Mutating an antibody Fv against a HIRAN domain protein

The target is a HIRAN domain-containing protein from Bacillota: MGSQYVTVTGFRHYYDLKPFAIGQIIRCEKEPTNPYDSEAIRCSLPAIGTVGYIANSHNTRANGTQSAGRIYDRVENIFYIKVMFTTHTKVICRLLPPTVKHPERAMLHQMEQNRGEDYDPWFDEF

The starting Fv has these heavy and light variable domains: VH: QVQLVQSGAEVRKPGASVKVSCKASGDSFSLLGISWVRQAPGQGLEWMGSIFTFYGFTAYAQKFQGRVTITADESTSTAYMELSSLRSEDTAIYYCARSTPYDAAFRSWGKGTLVTVSS VL: DIQMTQSPSTLSASIGDRVTITCRASEGILKDLAWYQQKPGKAPKLLIYKASSLKSGAPSRFSGSGSGTDFTLTISSLQPDDFATYYCQQLYGSSRTFGGGTKLEIK

Co-folded model of the target and the binder:
Amino acid sequence: MGSQYVTVTGFRHYYDLKPFAIGQIIRCEKEPTNPYDSEAIRCSLPAIGTVGYIANSHNTRANGTQSAGRIYDRVENIFYIKVMFTTHTKVICRLLPPTVKHPERAMLHQMEQNRGEDYDPWFDEF
Amino acid sequence: QVQLVQSGAEVRKPGASVKVSCKASGDSFSLLGISWVRQAPGQGLEWMGSIFTFYGFTAYAQKFQGRVTITADESTSTAYMELSSLRSEDTAIYYCARSTPYDAAFRSWGKGTLVTVSS
Amino acid sequence: DIQMTQSPSTLSASIGDRVTITCRASEGILKDLAWYQQKPGKAPKLLIYKASSLKSGAPSRFSGSGSGTDFTLTISSLQPDDFATYYCQQLYGSSRTFGGGTKLEIK
């Protein structure tokens, strides 16, 4: 089975391209109450919140990626994507398999490895 | 646990600038969002801006855009908020607060720094 | 920036009362809402995050509900320690806007 890809768009309404480093894992959540798109899928990062949306139109979706509508019934309410690369106008991400358990932990470990720090969020909370 | 230690009270004249510090302890500073919130006497909480050191950027409330600068020094685990062109209505308690990687809510708060602007 | 409208601004209540405070967002924010308690001379304290998740150590008499634009904070049986000012805060957009606050006073 080949990898599936999506485009993140709408980021100019939030933090522009700043959050989308290559390898960044992004949390995605369906937003059926969105007034502009009932198939909206919201993209967010720890500590900062919303960073964009999965593209759902021909004009916003990069060629070779799946639209939000195309994947909507095939993904969980919450799923994760990984930034592969960006252009001036598009953020290209790979869908992560649903077998990743505790993706928030994976994002935290990735952040700590990029910093070279040993981090245990359980003990830091207490 | 995690503690946020803020610098002491400041008195300034109108037109001056002030820089308040917020030192975090106990964990990885870069993985946390640091935010600045002020409260004028008898008033509510007002978000000024946030720094997201791991991601390398800041965000500011529209009201303060152009007057506030938020920075961080990772080597000392300290965030700073500088407010310029001070006016009497900037008299307030200035809090720093931080979120954890697990949610964006302001889980830990400093005790606040009183900034008084008077002629 | 997303605006948060909080009501009432002042609420008088007696020990044992059920108290409800409301907060409305100017646009949909899903469940990206927090509630804080602040006592005079003290920094705010987080009570509830993600609209309904009670922070560890907060009393179980506090609960939050809502999604989208309309949210409530409920205290099921008011205690003496609960007289304080309460703020909601949105965490959805690029801002972190607070509501105007609700001062809870003893009747």
């Amino acid at each position: 089975m080949g990898s599936q890809y999506v485009t993140v768009t709408g980021f100019r309404h939030y933090y522009d391209l700043k959050p989308f480093a290559i390898g960044q894992i992004i949390r995605c959540e369906k937003e059926p109450t969105n007034p502009y798109d009932s198939e909206a899928i919201r993209c967010s990062l720890p500590a900062i919140g919303t960073v964009g949306y999965i593209a759902n139109s021909h004009n916003t979706r990069a060629n070779g990626t799946q639209s939000a509508g195309r994947i909507y019934d095939r993904v969980e309410n919450i799923f994760y994507i990984k930034v592969m690369f960006t252009t001036h106008t598009k953020v290209i991400c790979r869908l992560l398999p649903p077998t990743v358990k505790h993706p928030e932990r994976a994002m935290l470990h990735q952040m700590e490895q990029n910093r070279g720090e040993d981090y245990d969020p359980w003990f830091d909370e207490f | 646990q995690v503690q946020l230690v803020q610098s002491g009270a400041e008195v300034r004249k109108p037109g001056a600038s002030v820089k308040v510090s917020c030192k975090a302890s106990g964990d990885s500073f870069s993985l946390l969002g640091i935010s600045w919130v002020r409260q004028a006497p008898g008033q509510g909480l007002e978000w000024m801006g946030s720094i997201f050191t791991f991601y390398g950027f800041t965000a500011y409330a529209q009201k303060f855009q152009g007057r506030v600068t938020i920075t961080a020094d990772e080597s000392t685990s300290t965030a700073y908020m500088e407010l310029s062109s001070l006016r009497s209505e900037d008299t307030a308690i200035y809090y720093c607060a931080r979120s954890t990687p697990y949610d964006a809510a302001f889980r830990s708060w400093g005790k606040g720094t009183l900034v008084t602007v008077s002629s | 920036d997303i605006q948060m409208t909080q009501s009432p601004s002042t609420l008088s209540a007696s020990i044992g009362d059920r108290v409800t405070i409301t907060c409305r967002a100017s646009e949909g924010i899903l469940k990206d809402l927090a509630w804080y308690q602040q006592k005079p001379g003290k920094a705010p304290k987080l009570l509830i995050y993600k609209a309904s998740s009670l922070k560890s150590g907060a009393p179980s008499r506090f609960s939050g509900s809502g999604s989208g634009t309309d949210f409530t904070l409920t205290i099921s049986s008011l205690q003496p320690d609960d007289f304080a000012t309460y703020y909601c805060q949105q965490l959805y957009g690029s801002s972190r806007t607070f509501g105007g606050g609700t001062k809870l006073e003893i009747k």

At the starting site, heavy CDR-H2 lays aromatic side chains over the target's Tyr15, Lys18, Pro19, Leu45, Ile48 and Met111, while the light chain meets Tyr14, Glu31, Arg42, Thr50 and Tyr53. Binder residues are always labelled heavy or light and numbered sequentially along each chain; unlabelled residues are the target's. All structures and binding changes here are computed, and none is measured in the lab. Each round is compared with the reference, the best design so far.

Round 1 makes heavy Y55S and D103G, and the predicted consequence is stronger binding. In CDR-H2, serine gives up the tyrosine's packing on Leu45 and Ile48 and its hydrogen bond to the Pro46 backbone. In CDR-H3, glycine replaces an aspartate that only grazed Ala47. The pose shifts, bringing heavy Tyr102 against Arg27 and Leu45. Neither mutation adds a contact itself, so the benefit may be indirect. Both enter the reference.

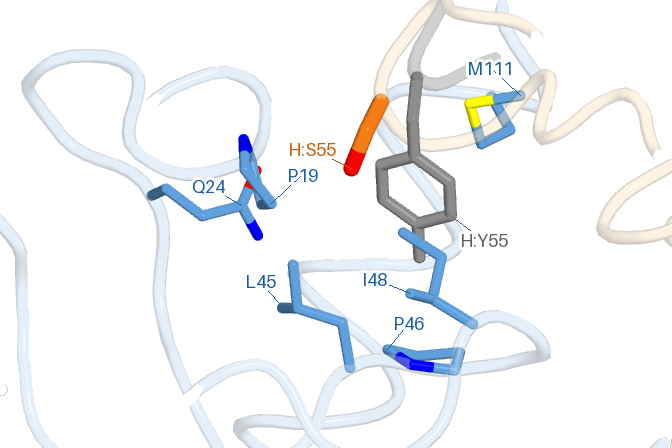
Heavy Y55S near Leu45, Pro46 and Ile48, with the old side chain gray, the new one orange and target residues blue. Only one of the repeated predictions is pictured each time, with dashes for its possible hydrogen bonds; a bond that most other predictions lack is treated as absent in the text.

In round 2, heavy A104P with light L30R and G93Y leaves the Fv a stronger predicted binder. In CDR-L1, light Leu30 rested on Pro35 and Tyr36; arginine keeps Pro35 and adds a salt bridge to Glu31 and a hydrogen bond to Tyr53. In CDR-L3, light Tyr93 packs on Tyr14, which glycine only brushed. Heavy Pro104 touches as little as alanine did, but may stiffen CDR-H3. The three share the credit and are carried forward.

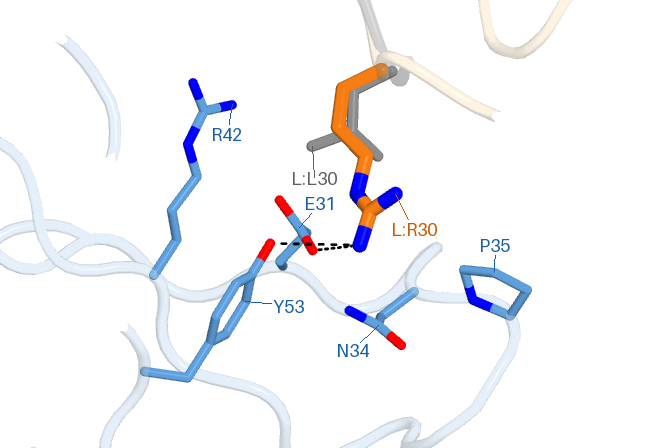
Light L30R beside Glu31, Pro35 and Tyr53, with the old binder laid onto the new pose.

Round 3 tries heavy G103S and light R30F, which our computational screen predicts to leave binding about unchanged. Phenylalanine trades the arginine's polar bonds for packing on Glu31, Asn34 and Pro35, while serine, like glycine, just skims Ala47. Packing may therefore substitute for the salt bridge. The reference stands.

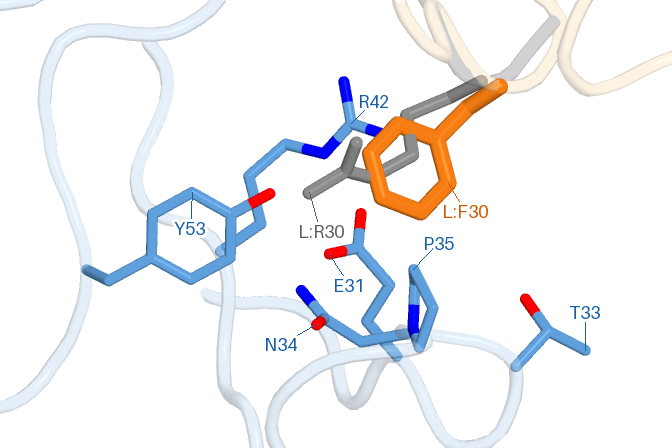
Light R30F beside Glu31, Asn34 and Pro35.

In round 4, the predicted outcome of heavy L32V and light Y92K is a large loss of binding. Light Tyr92 hydrogen bonds to Tyr14 and Tyr53 and packs on Tyr14, Arg42 and Thr50. Lysine keeps only the Tyr53 bond and brings positive charge toward Arg42. In CDR-H1, the shorter valine loses the leucine's hold on Ala47 and Met111. Either loss could be responsible, and both mutations are dropped.

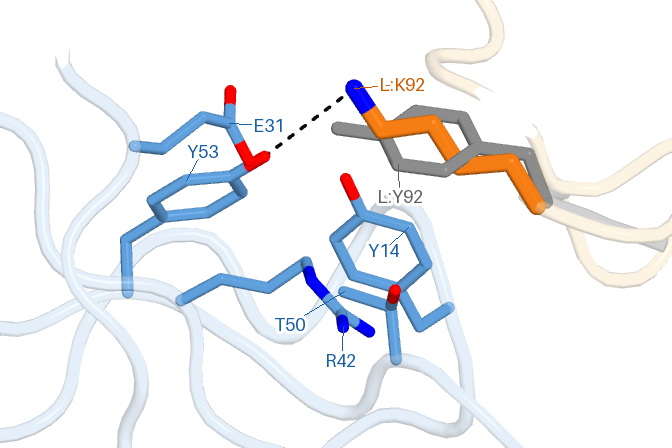
Light Y92K among Tyr14, Arg42, Thr50 and Tyr53.

Round 5's variant, heavy T58F with light Y92S, is predicted to be sharply affinity-lowering. Serine is too small to fill the tyrosine's place, and the neighbouring salt bridge from light Asp32 to Arg42 also disappears. Heavy Phe58 loses the threonine's backbone hydrogen bond to Lys18 and gains nothing. The reference is unchanged.

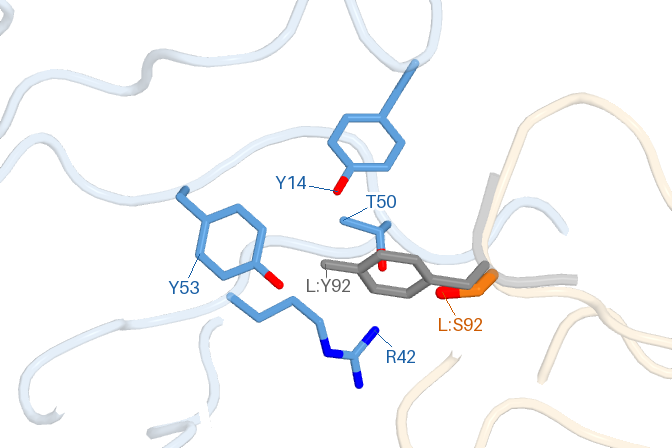
Light Y92S among Tyr14, Arg42, Thr50 and Tyr53.

Round 6 makes heavy S28R and S99T, and the predicted consequence is preserved binding. Heavy Ser28, in CDR-H1, hydrogen bonds to Glu112; arginine finds no steady partner despite the acidic surroundings, which suggests that bond is dispensable. Heavy Thr99 sits on Ala47 as serine did. Neither mutation is kept.

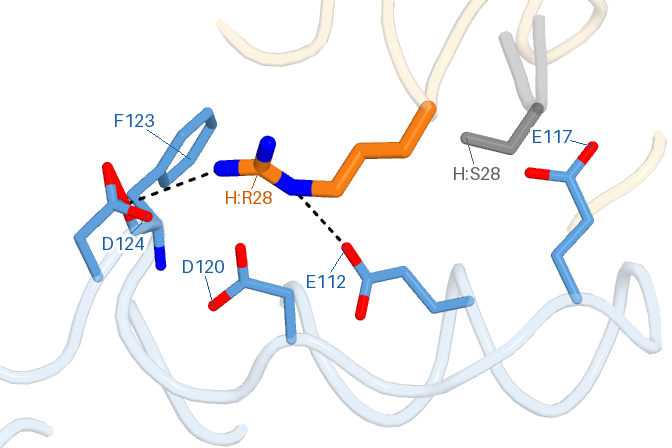
Heavy S28R near Glu112, Glu117 and Asp120.

In round 7, heavy S28Y with T100R leaves the Fv a weaker predicted binder. Tyrosine loses the Glu112 bond without replacing it. Heavy Thr100 pairs backbone to backbone with Ala47, whereas arginine only brushes Ala47, Tyr119 and Asp120, and the bond passes to heavy Pro101. Heavy Phe29 also leaves Leu108 and Glu112. The reference stays.

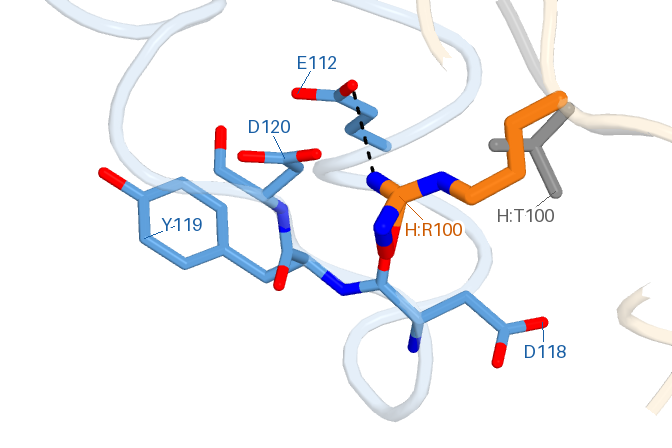
Heavy T100R near Tyr119 and Asp120, with the old binder laid onto the new pose.

Round 8 tries heavy T53I and G103H, which our screen predicts to weaken binding. Isoleucine loses a faint touch on Arg115, and histidine grazes Ala47 as glycine did. These contacts explain little, although the shifted pose pulls CDR-H1 off Leu108 and Glu112. The pair is discarded.

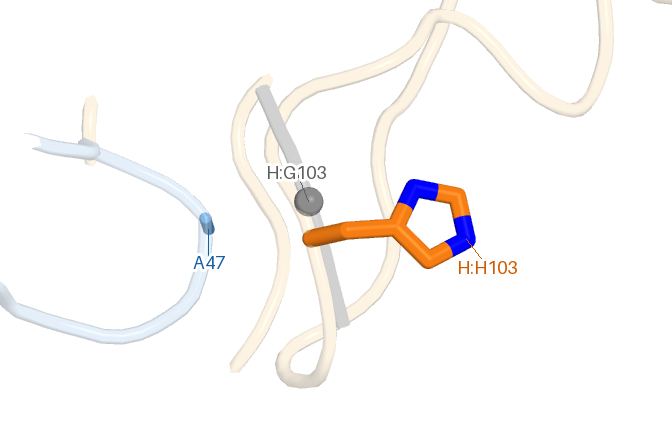
Heavy G103H beside Ala47.

In round 9, the expected outcome of heavy S28Y with light Y92E and R96W is a large loss of binding. Heavy Tyr28 exchanges Glu112 for packing on Gln110. Light Glu92 holds Tyr14 but loses Arg42, Thr50 and Tyr53, so even a charge complementary to Arg42 fails to replace the ring's contacts. Light Trp96 still bonds to Tyr15, but merely packs on Ile48, whose backbone the arginine hydrogen bonded. None is retained.

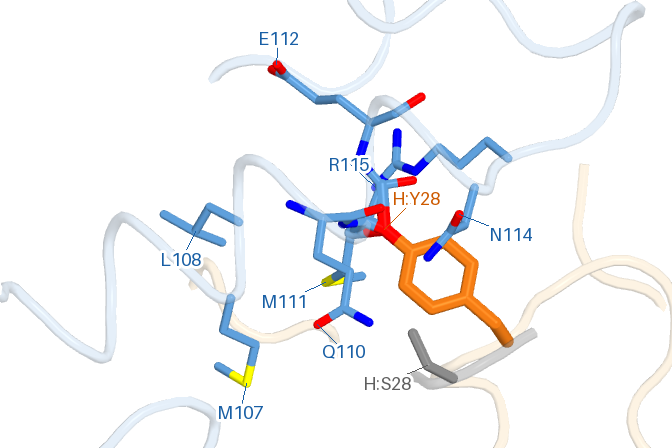
Heavy S28Y near Gln110 and Glu112, with the old binder laid onto the new pose.

Round 10's variant, light Y93S with R96F, is predicted to be strongly affinity-lowering. Serine gives up the packing on Tyr14. Phenylalanine rests on Ala47 and Ile48, but its ring cannot donate the arginine's hydrogen bonds to Tyr15 and the Ile48 backbone. Hydrophobic contact appears a poor substitute, though the serine may share the blame. The reference holds.

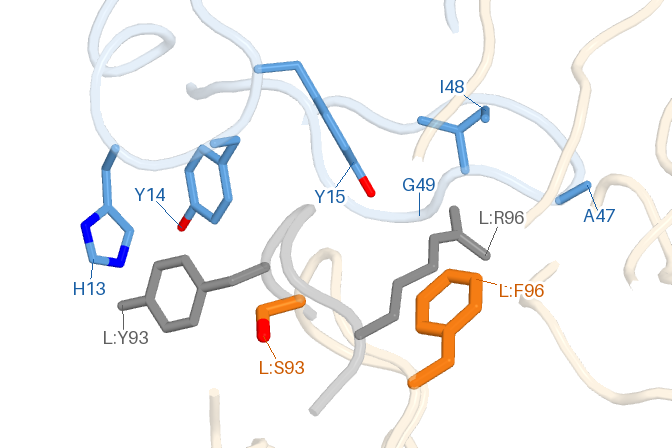
Light R96F and Y93S beside Tyr14, Tyr15, Ala47 and Ile48.

Round 11 makes heavy S55T and G103P, and the predicted consequence is much weaker binding. Old and new side chains alike make only glancing contact. Proline may deny CDR-H3 a shape that glycine allows: heavy Pro101 moves onto Pro46 and Trp122, and CDR-H1 loses Leu108 and Glu112. Both mutations are set aside.

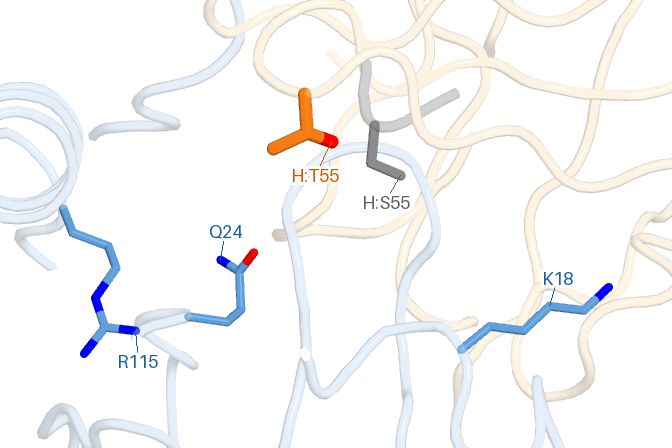
Heavy S55T near Lys18, Gln24 and Arg115.

In round 12, heavy F54L with F57R leaves the Fv a far weaker predicted binder. Heavy Phe54 covered Leu45, Ile48 and Met111, and heavy Phe57 covered Tyr15, Lys18, Pro19 and Ile48. The variant cannot be placed reliably, so its contacts are unknown. Removing both rings and putting positive charge near Lys18 plausibly spoils this largely hydrophobic patch. The reference remains.

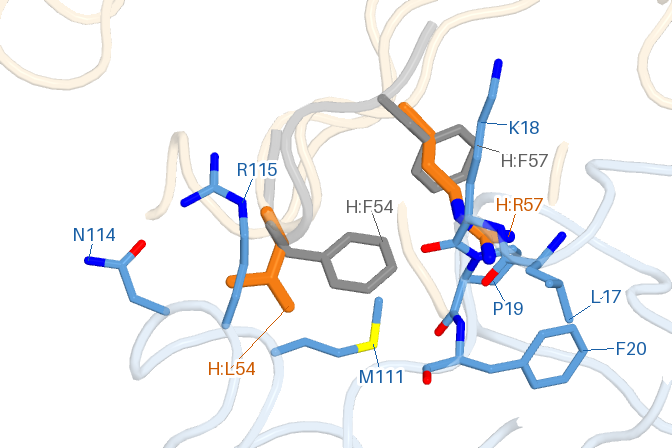
Heavy F54L and F57R near Lys18, Pro19 and Met111, with the variant laid onto the earlier design's pose.

Round 13 tries heavy S28K and S55Y, which our screen predicts to strengthen binding. Lysine swaps the Glu112 bond for packing on Gln110. Where serine barely reached the target, the restored tyrosine packs on Gln24, Leu45, Pro46 and Ile48 and again bonds to the Pro46 backbone. This suggests that round 1 may have gained despite losing the ring, though neither round isolates it. The pair becomes the reference.

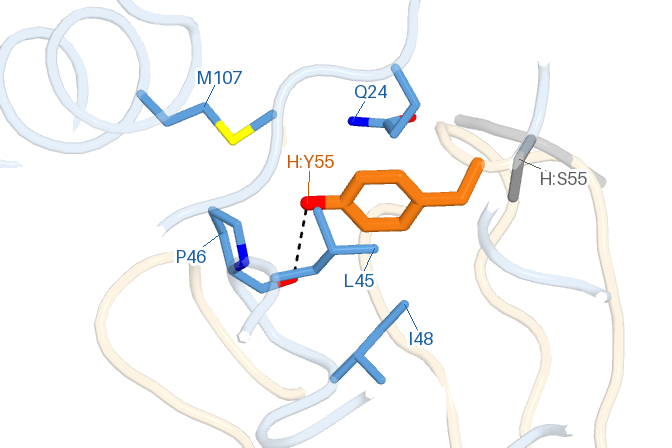
Heavy S55Y beside Gln24, Leu45, Pro46 and Ile48, with the old binder laid onto the new pose.

In round 14, the predicted outcome of heavy D27Y and F52R is a large loss of binding. Heavy Asp27 hardly touched Asp118, while heavy Phe52 lay on Ile48. No trustworthy pose emerges, but replacing a ring with a charge against that hydrophobic side chain is the likelier cause. Neither is adopted.

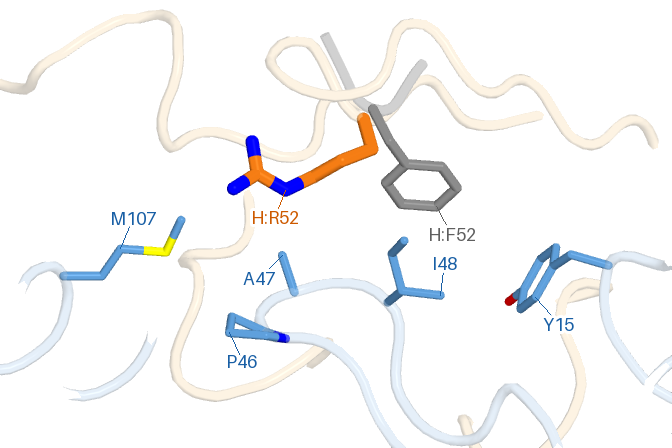
Heavy F52R near Ala47 and Ile48, with the variant laid onto the earlier design's pose.

The best design is the round 13 reference, with a confidently modelled interface and far better predicted binding than the start. It carries heavy S28K, D103G and A104P and light L30R and G93Y: VH: QVQLVQSGAEVRKPGASVKVSCKASGDKFSLLGISWVRQAPGQGLEWMGSIFTFYGFTAYAQKFQGRVTITADESTSTAYMELSSLRSEDTAIYYCARSTPYGPAFRSWGKGTLVTVSS VL: DIQMTQSPSTLSASIGDRVTITCRASEGIRKDLAWYQQKPGKAPKLLIYKASSLKSGAPSRFSGSGSGTDFTLTISSLQPDDFATYYCQQLYYSSRTFGGGTKLEIK

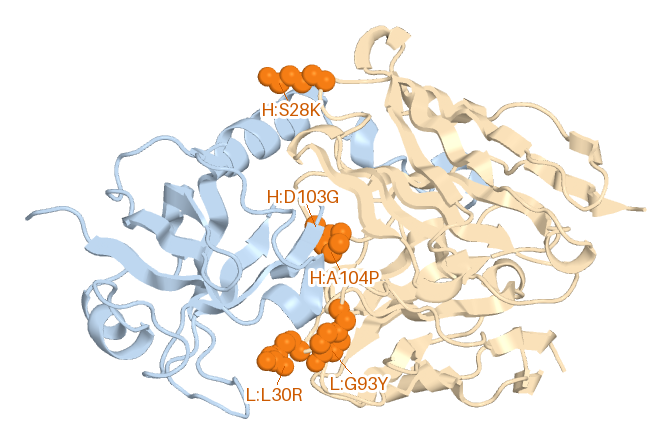
The final complex, target pale blue and binder pale orange, with side chains that differ from the start as orange spheres.

Mutations always came in groups, so individual preferences are inferred. The predictions favor aromatic rings at heavy 52, 54, 55 and 57, covering Ile48 and the surface from Tyr15 to Met107. They favor tyrosines at light 92 and 93 against Tyr14, light Arg96 bonding to Tyr15 and the Ile48 backbone, and light Asp32 paired with Arg42. Around Ala47, they favor heavy Leu32, Thr100 and Pro104, with a small residue at heavy 103. Light 30 appears to accept arginine or phenylalanine, and heavy 28 serine, arginine or lysine. They argue against arginine in place of the CDR-H2 phenylalanines, histidine or proline at heavy 103, aromatics at light 96, and small or charged replacements for light Tyr92.